# Side-chain replacements in a nanobody designed against an ATP synthase subunit

The target is the ATP synthase F1 complex delta/epsilon subunit N-terminal domain-containing protein from Dependentiae bacterium.

Target sequence: MKLRIIRPDEEEQFSIVWLEVETPVGNFVIHSGHAPTLLTLLPTHDIIFKLKTGEQRSIAIVRGIAEITREGATIIISE

Starting nanobody, numbered sequentially along the chain: QVQLQESGGGLVQPGGSLRLSCAASGSDFIFDEMGWYRQPPGKQREWVATIEYNGVPHYADSVKGRFAISRDNAKNTVYLQMNDLKPEDTAVYYCNAILDNRRSWGQGTQVTVSS

Here is the predicted structure of the unmutated complex.
Amino acid sequence: MKLRIIRPDEEEQFSIVWLEVETPVGNFVIHSGHAPTLLTLLPTHDIIFKLKTGEQRSIAIVRGIAEITREGATIIISE
Amino acid sequence: QVQLQESGGGLVQPGGSLRLSCAASGSDFIFDEMGWYRQPPGKQREWVATIEYNGVPHYADSVKGRFAISRDNAKNTVYLQMNDLKPEDTAVYYCNAILDNRRSWGQGTQVTVSS
């Protein structure tokens, strides 16, 4: 699935296997085809994703929202 | 509920070796992924290695060629053989596993590489 990471002055895109987020209601590992949803991200936890190569990457966030669609995810980071 | 227990950490001299083990309990299912993260002193937690349910391993560039991950699905156990250890490998090593779209974490085991 496609992952977009949007910051105030830059944007990155990745082809990923899954995205892991921590939210106030729990930890989720999200794969392609997940039902559309909007998640508030916990600032004390990294987002983690697995690249198509099998490598896992982590991104620290202060404030952010994850928009999940059936085709992928967009992470909007305000800080 | 899944519980992960690490063992095999300790103090070792540079160039030495350690073997970490992590046993999972609370599930009879084969995990989709098992692996290791580490947190060096004063740094963020970083990915080390992953092994898929079918035995396919993946490694971070910093450990490739020195570390070997394996799993025993009958015992729900993952292993990390760490060879040619360097001071930069000093960290708390966290076992982790993914099942049913959820990651579980172990408590961590300290590995210290110092002369």
């Amino acid at each position: 699935m496609k992952l977009r990471i949007i910051r105030p002055d830059e944007e990155e895109q990745f082809s990923i296997v899954w995205l892991e987020v921590e939210t106030p209601v729990g930890n989720f590992v999200i794969h392609s085809g997940h039902a559309p949803t909007l998640l508030t991200l916990l600032p004390t936890h990294d987002i983690i994703f697995k690249l198509k190569t099998g490598e896992q990457r982590s991104i620290a966030i202060v404030r952010g929202i994850a928009e999940i669609t059936r085709e992928g995810a967009t992470i909007i980071i305000s800080e | 509920q899944v519980q992960l227990q690490e063992s095999g950490g300790g103090l070792v001299q540079p160039g030495g070796s350690l073997r970490l083990s992590c046993a999972a309990s609370g599930s009879d299912f084969i995990f989709d992924e098992m692996g290791w993260y580490r947190q060096p002193p004063g740094k963020q937690r970083e990915w080390v290695a992953t092994i898929e349910y079918n035995g396919v391993p993946h490694y971070a560039d910093s450990v490739k060629g020195r570390f070997a991950i394996s799993r025993d699905n009958a015992k729900n156990t993952v292993y990390l053989q760490m060879n040619d250890l360097k001071p930069e490998d000093t960290a708390v090593y966290y076992c982790n596993a993914i099942l049913d779209n959820r990651r579980s974490w172990g408590q961590g085991t300290q590995v210290t590489v110092s002369s």

However plausible they seem, all structures and binding effects described here are computed, not measured.

1. The starting design is the incumbent, the best so far. This variant has alanine in place of Glu33, isoleucine in place of Thr50, glutamine in place of Glu52 and valine in place of Asn101. Both glutamates form salt bridges with target Lys50; Glu33 also hydrogen-bonds to target Trp18 and Gln56, Thr50 to Gln56, and Asn101 to Val29 and His31. The variant is predicted to bind far more weakly and has no reliable pose. Lost polar pairing is a likely cause, but no replacement can be singled out.

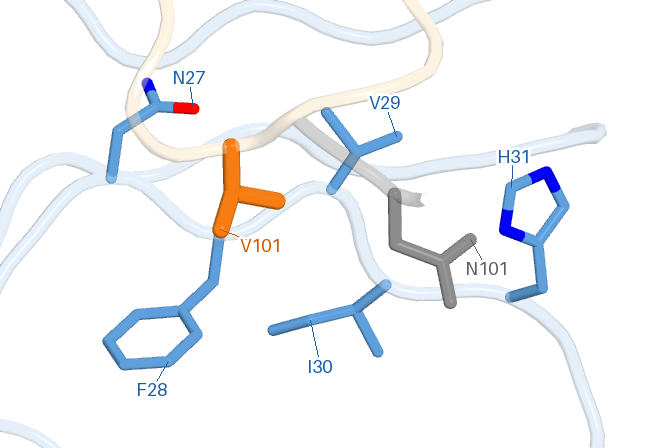
Valine in place of Asn101, laid onto the earlier pose near target Val29 and His31, with the old side chain gray, the new orange and target residues blue. The close-ups each come from a single predicted structure, whose polar contacts are dashed; only those that persist from model to model count as bonds in the text.

2. Serine stands in place of Asn101 in CDR3, which packs against target Val29, pairs backbones with it and hydrogen-bonds to His31. The modelled interaction gets weaker. Serine keeps the Val29 contacts but loses His31, probably because it is too short.

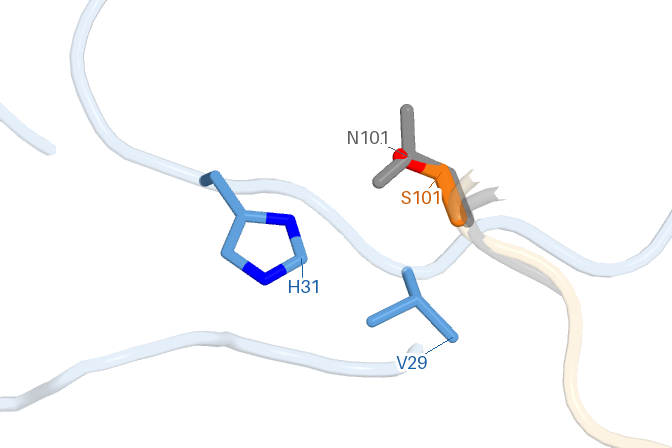
Serine in place of Asn101, beside target Val29 and His31.

3. Tyrosine is put in place of Arg103, a CDR3 residue that lies against target Glu20, forms a salt bridge with it and hydrogen-bonds to Gln56. The variant comes out far behind in the prediction, with no dependable placement. A neutral ring presumably cannot substitute for the charge pair.

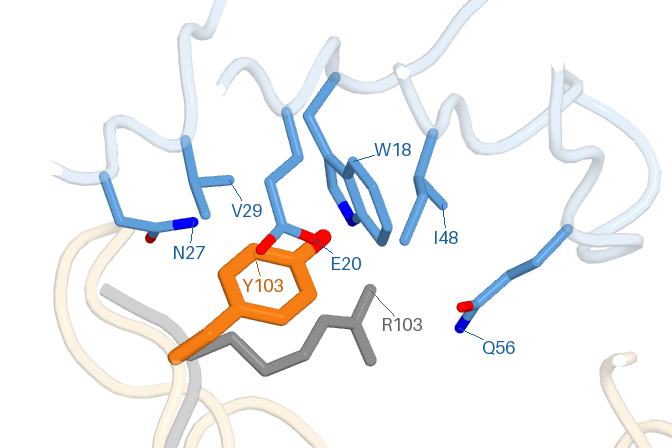
Tyrosine in place of Arg103, laid onto the earlier pose near target Glu20 and Gln56.

4. Serine in place of Arg103 puts a small polar group at the same link to target Glu20 and Gln56. This is predicted to be very damaging, and the pose is uncertain. Since small and large neutral residues both fare badly, bulk alone seems not to be the problem.

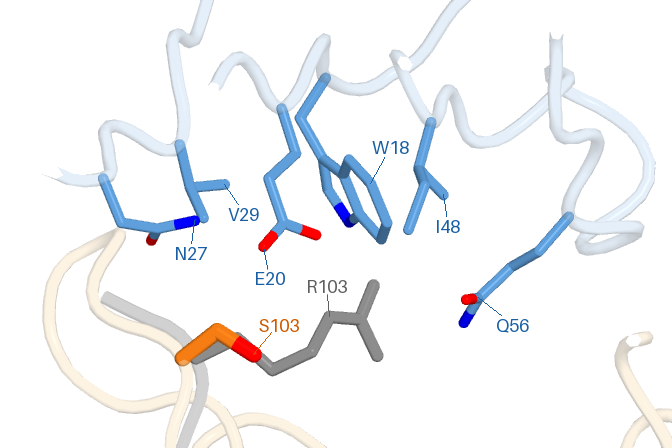
Serine in place of Arg103, overlaid on the earlier pose by target Glu20 and Gln56.

5. The variant carries serine in place of His58 (CDR2), threonine in place of Ile98, isoleucine in place of Asn101 and glutamine in place of Arg102 (all CDR3). His58 rests on target Gly54, Ile98 on Trp18, and Asn101 holds Val29 and His31, while Arg102 only grazes Asn27 and Val29. A much weaker binder is expected. No trustworthy pose emerges, and the loss cannot be divided among the replacements.

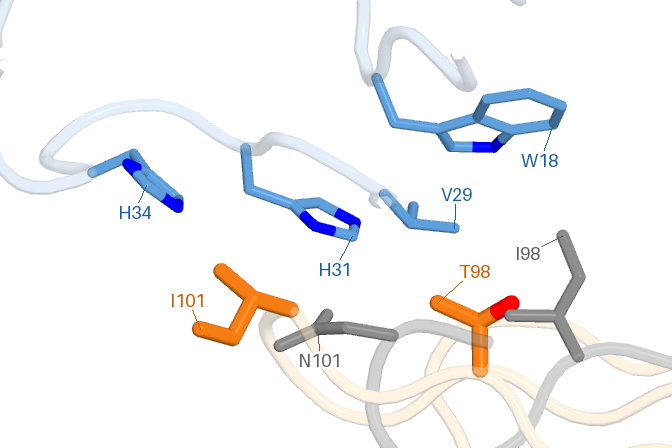
Isoleucine in place of Asn101 and threonine in place of Ile98, near target Trp18, Val29 and His31.

6. Here there is serine in place of Thr50, leucine in place of Ile98, glycine in place of Asn101 and tyrosine in place of Arg103. The originals contact target Gln56, Trp18, the Val29 and His31 pair, and Glu20 with Gln56, respectively. Predicted binding is far weaker, without a settled pose. Tyr103 is very damaging by itself in variant 3, so little can be inferred about the others.

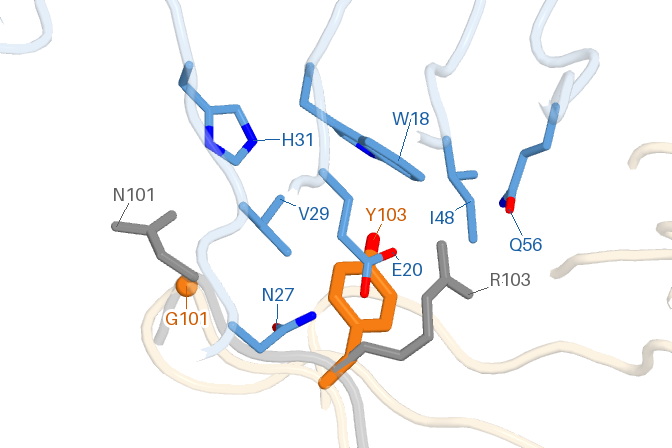
Tyrosine in place of Arg103 and glycine in place of Asn101, laid onto the earlier pose near target Glu20, Val29 and His31.

7. Leucine is tried in place of Phe29, a CDR1 residue with no persistent target contact. The variant is predicted to bind more tightly and becomes the incumbent. Leucine makes no steady contact either, so any explanation, such as better packing within the loop, is conjecture.

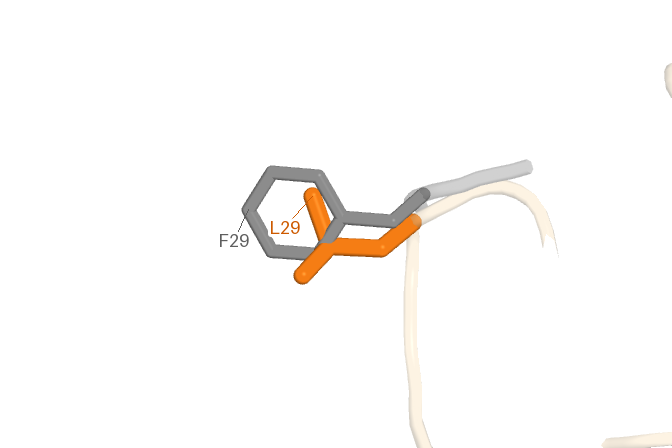
Leucine in place of Phe29, with no target residue close enough to draw.

8. Proline goes in place of Phe31, also in CDR1 and without lasting target contact. The modelled interaction gets stronger, and Pro31 joins Leu29 in the incumbent. Proline also stays clear of the target, but its ring restricts the backbone and may steady the loop leading to binder Glu33.

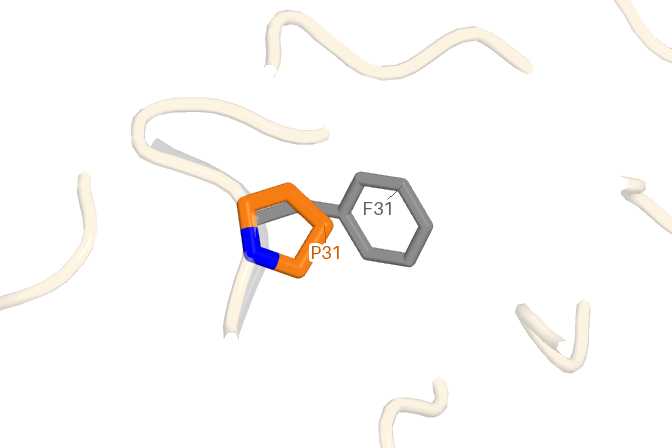
Proline in place of Phe31, with no target residue within drawing range.

9. Proline is next placed in CDR1 in place of Glu33, which in the incumbent packs against target Trp18 and Lys50, hydrogen-bonding to the former and forming a salt bridge with the latter. The variant falls far behind in the prediction and lacks a credible pose. Proline offers no carboxylate for these partners and may also distort the backbone.

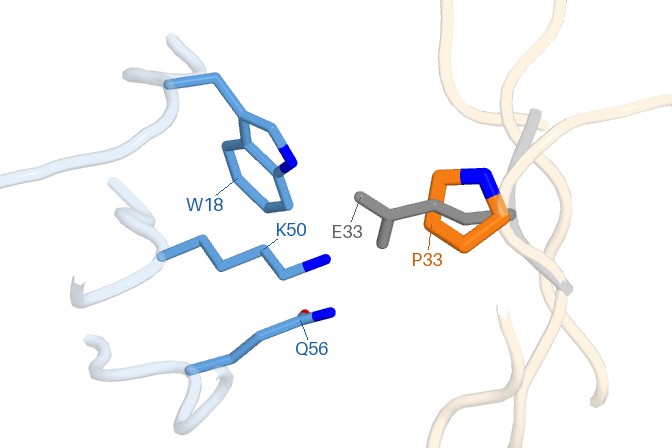
Proline in place of Glu33, laid onto the earlier pose near target Trp18, Lys50 and Gln56.

10. Methionine stands in place of Arg103, which now makes a backbone hydrogen bond to target Asn27 besides engaging Glu20 and Gln56. It is expected to be a far weaker binder, with its placement unresolved. A long, flexible chain is apparently insufficient without the charged tip.

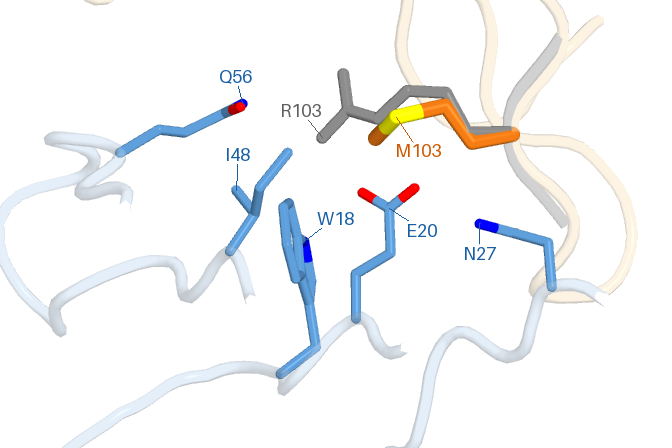
Methionine in place of Arg103, overlaid on the earlier pose by target Glu20, Asn27 and Gln56.

11. Lysine in place of Arg103 presents a different cation to target Glu20, Asn27 and Gln56. The variant is predicted to bind more weakly, though the drop is smaller than with neutral residues. Lysine keeps the Glu20 and Asn27 contacts but loses Gln56. Binder His58 also loses its hydrogen bond to the target Thr53 backbone, and Asn101 its packing on Val29. Charge seems to preserve the pose, while arginine's broader guanidinium group can serve Glu20 and Gln56 together.

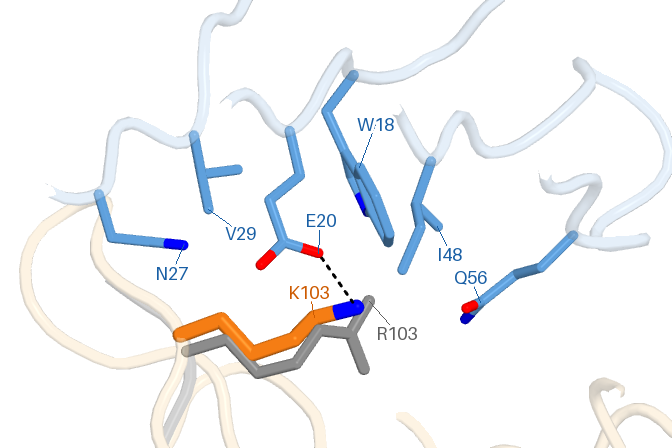
Lysine in place of Arg103, near target Glu20, Asn27 and Gln56.

12. Serine is put in place of Ile98, which in the incumbent packs against both target Trp18 and Val29. The replacement is predicted to be severely damaging, and no convincing pose is found. A small polar side chain probably leaves this hydrophobic patch uncovered.

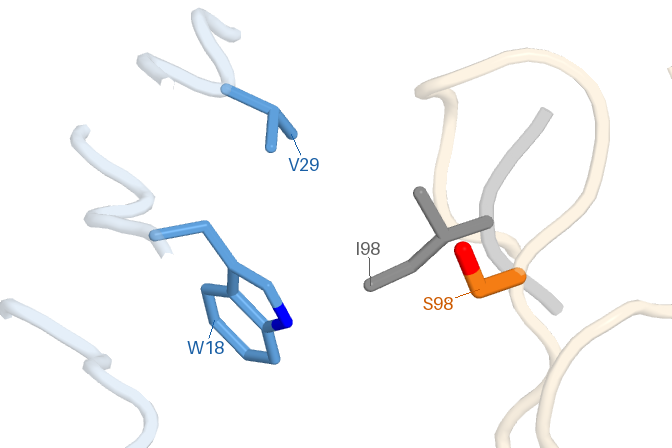
Serine in place of Ile98, by target Trp18 and Val29.

13. With methionine in place of Ile98, an unbranched chain faces target Trp18 and Val29. The variant comes out behind in the prediction. Methionine retains only Trp18. Binder Glu33 loses its Trp18 hydrogen bond and Lys50 packing, and Asn101 its backbone pairing with Val29. Framework Gln44 and Arg45 newly meet target Ala60 and Ser58, while binder Asp61 approaches the like-charged target Glu55. The nanobody appears to shift, suggesting that isoleucine's shape matters as well as its hydrophobicity.

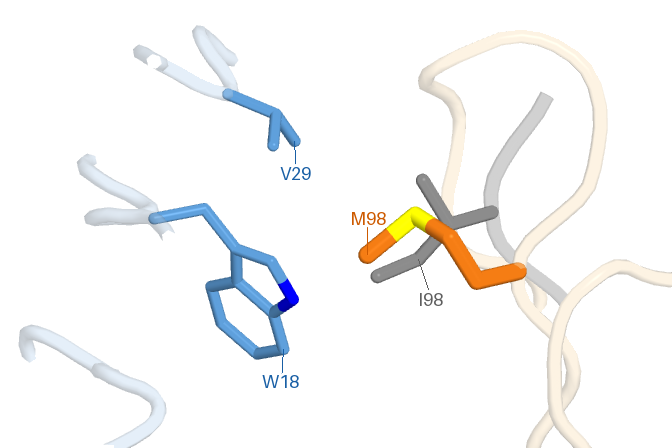
Methionine in place of Ile98, by target Trp18 and Val29.

14. This variant combines tyrosine in place of Glu52, aspartate in place of Asn54, tyrosine in place of His58 and glycine in place of Asn101. Glu52 pairs with target Lys50, Asn54 has no steady partner, His58 meets Thr53 and Gly54, and Asn101 holds Val29 and His31. The modelled interaction gets much weaker, and the pose is indeterminate. Losing the Lys50 and His31 contacts could be responsible, but the effects are not separated.

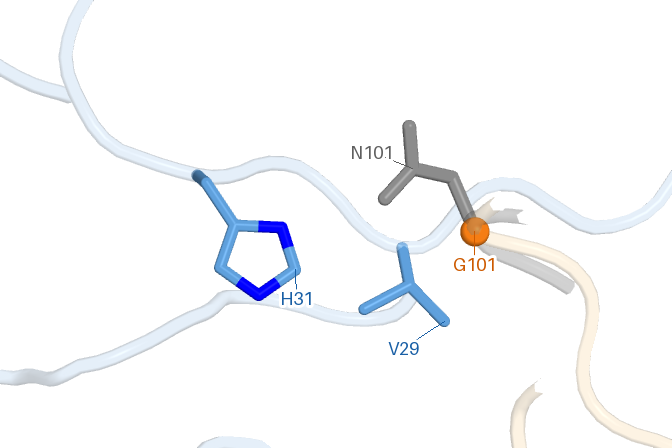
Glycine in place of Asn101, laid onto the earlier pose near target Val29 and His31.

15. Asparagine is tried in place of Arg102, which only brushes target Asn27 and Val29. The variant is expected to be a weaker binder. The new side chain gains a hydrogen bond to the Asn27 backbone, so the contacts do not explain the decline.

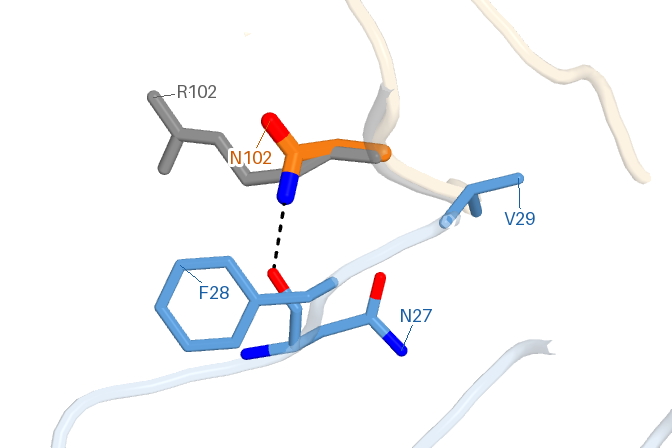
Asparagine in place of Arg102, beside target Asn27, Phe28 and Val29.

16. Proline goes in place of Arg103, the partner of target Glu20, Asn27 and Gln56. Binding is predicted to be far weaker, with no secure pose. Like the other neutral residues, proline cannot form the salt bridge, and it also lacks a backbone NH.

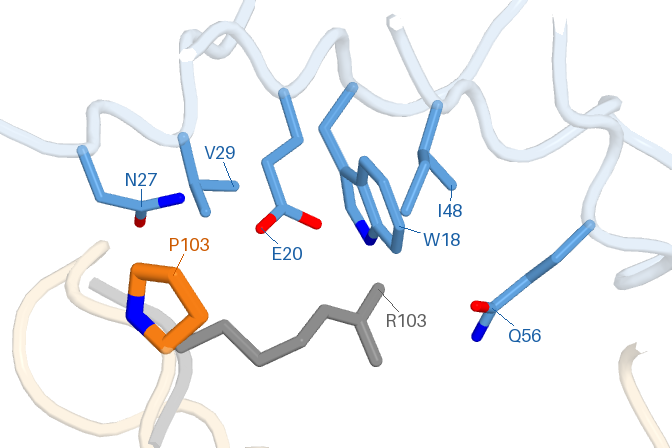
Proline in place of Arg103, overlaid on the earlier pose by target Glu20, Asn27 and Gln56.

17. Tyrosine in place of Ile98 brings an aromatic ring to the site against target Trp18 and Val29. This is predicted to be highly damaging and leaves the pose in doubt. The ring may be too large; together with serine and methionine, it points to a close steric fit.

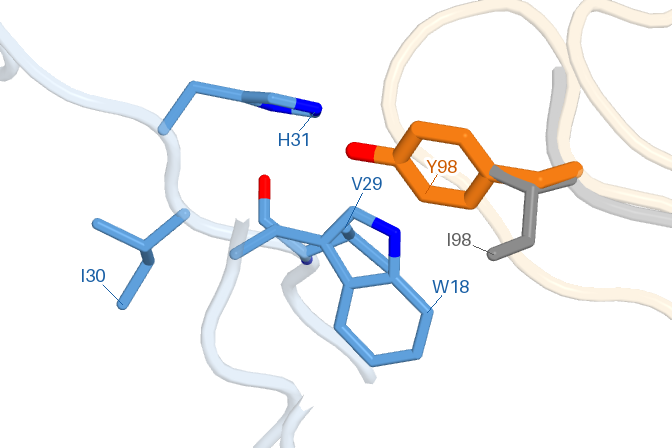
Tyrosine in place of Ile98, laid onto the earlier pose near target Trp18 and Val29.

18. The variant has aspartate in place of Tyr53, threonine in place of Val56 and tyrosine in place of His58, all in CDR2, with asparagine in place of Asp100 in CDR3. Only His58 has steady contacts, packing on target Gly54 and hydrogen-bonding to the Thr53 backbone. The variant comes out ahead in the prediction and becomes the incumbent. Tyr58 gives up that hydrogen bond but packs on both target residues, while the other new residues make no lasting contact. The broader ring may help, although no variant tests it alone.

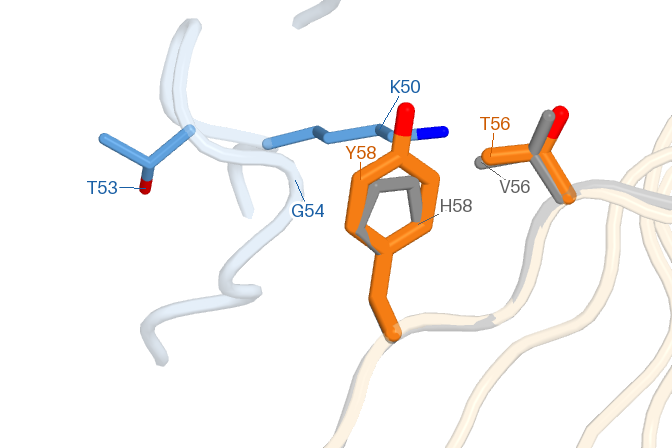
Tyrosine in place of His58 and threonine in place of Val56, near target Lys50, Thr53 and Gly54.

Variant 18 is the best design overall, carrying Leu29, Pro31, Asp53, Thr56, Tyr58 and Asn100. It is predicted to bind far more tightly than the starting nanobody, with moderate confidence in the modelled interface.

Final sequence: QVQLQESGGGLVQPGGSLRLSCAASGSDLIPDEMGWYRQPPGKQREWVATIEDNGTPYYADSVKGRFAISRDNAKNTVYLQMNDLKPEDTAVYYCNAILNNRRSWGQGTQVTVSS

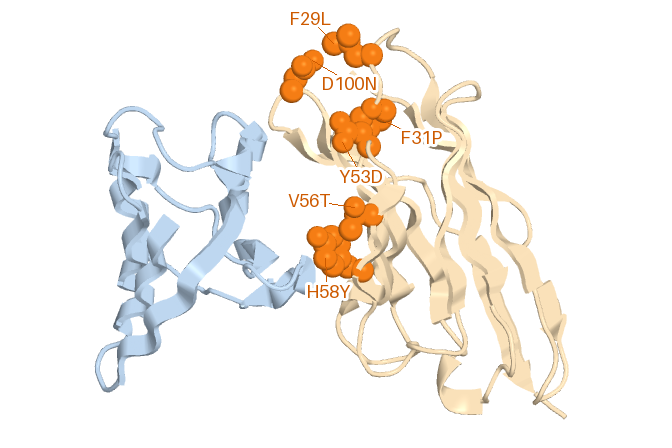
The final complex, with the target pale blue, the binder pale orange and side chains differing from the start as orange spheres.

Against this target, the predictions favor a binder that keeps arginine at 103 for target Glu20 and Gln56, a compact, branched isoleucine at 98 for Trp18 and Val29, and glutamate at 33 for Lys50 and Trp18. Asparagine at 101 is preferred to serine, apparently for its reach to target His31, and arginine at 102 to asparagine. In the final model, binder Glu52 also pairs with target Lys50, Tyr37 and Thr50 hydrogen-bond to Gln56, and the rings of Trp47 and Tyr58 cover target Thr53 to Gln56, though none of these is tested alone. The predictions disfavor neutral residues at 103, small polar or bulky residues at 98, and proline at 33. They favor leaving this core intact and varying the loops around it, as with leucine at 29 and proline at 31.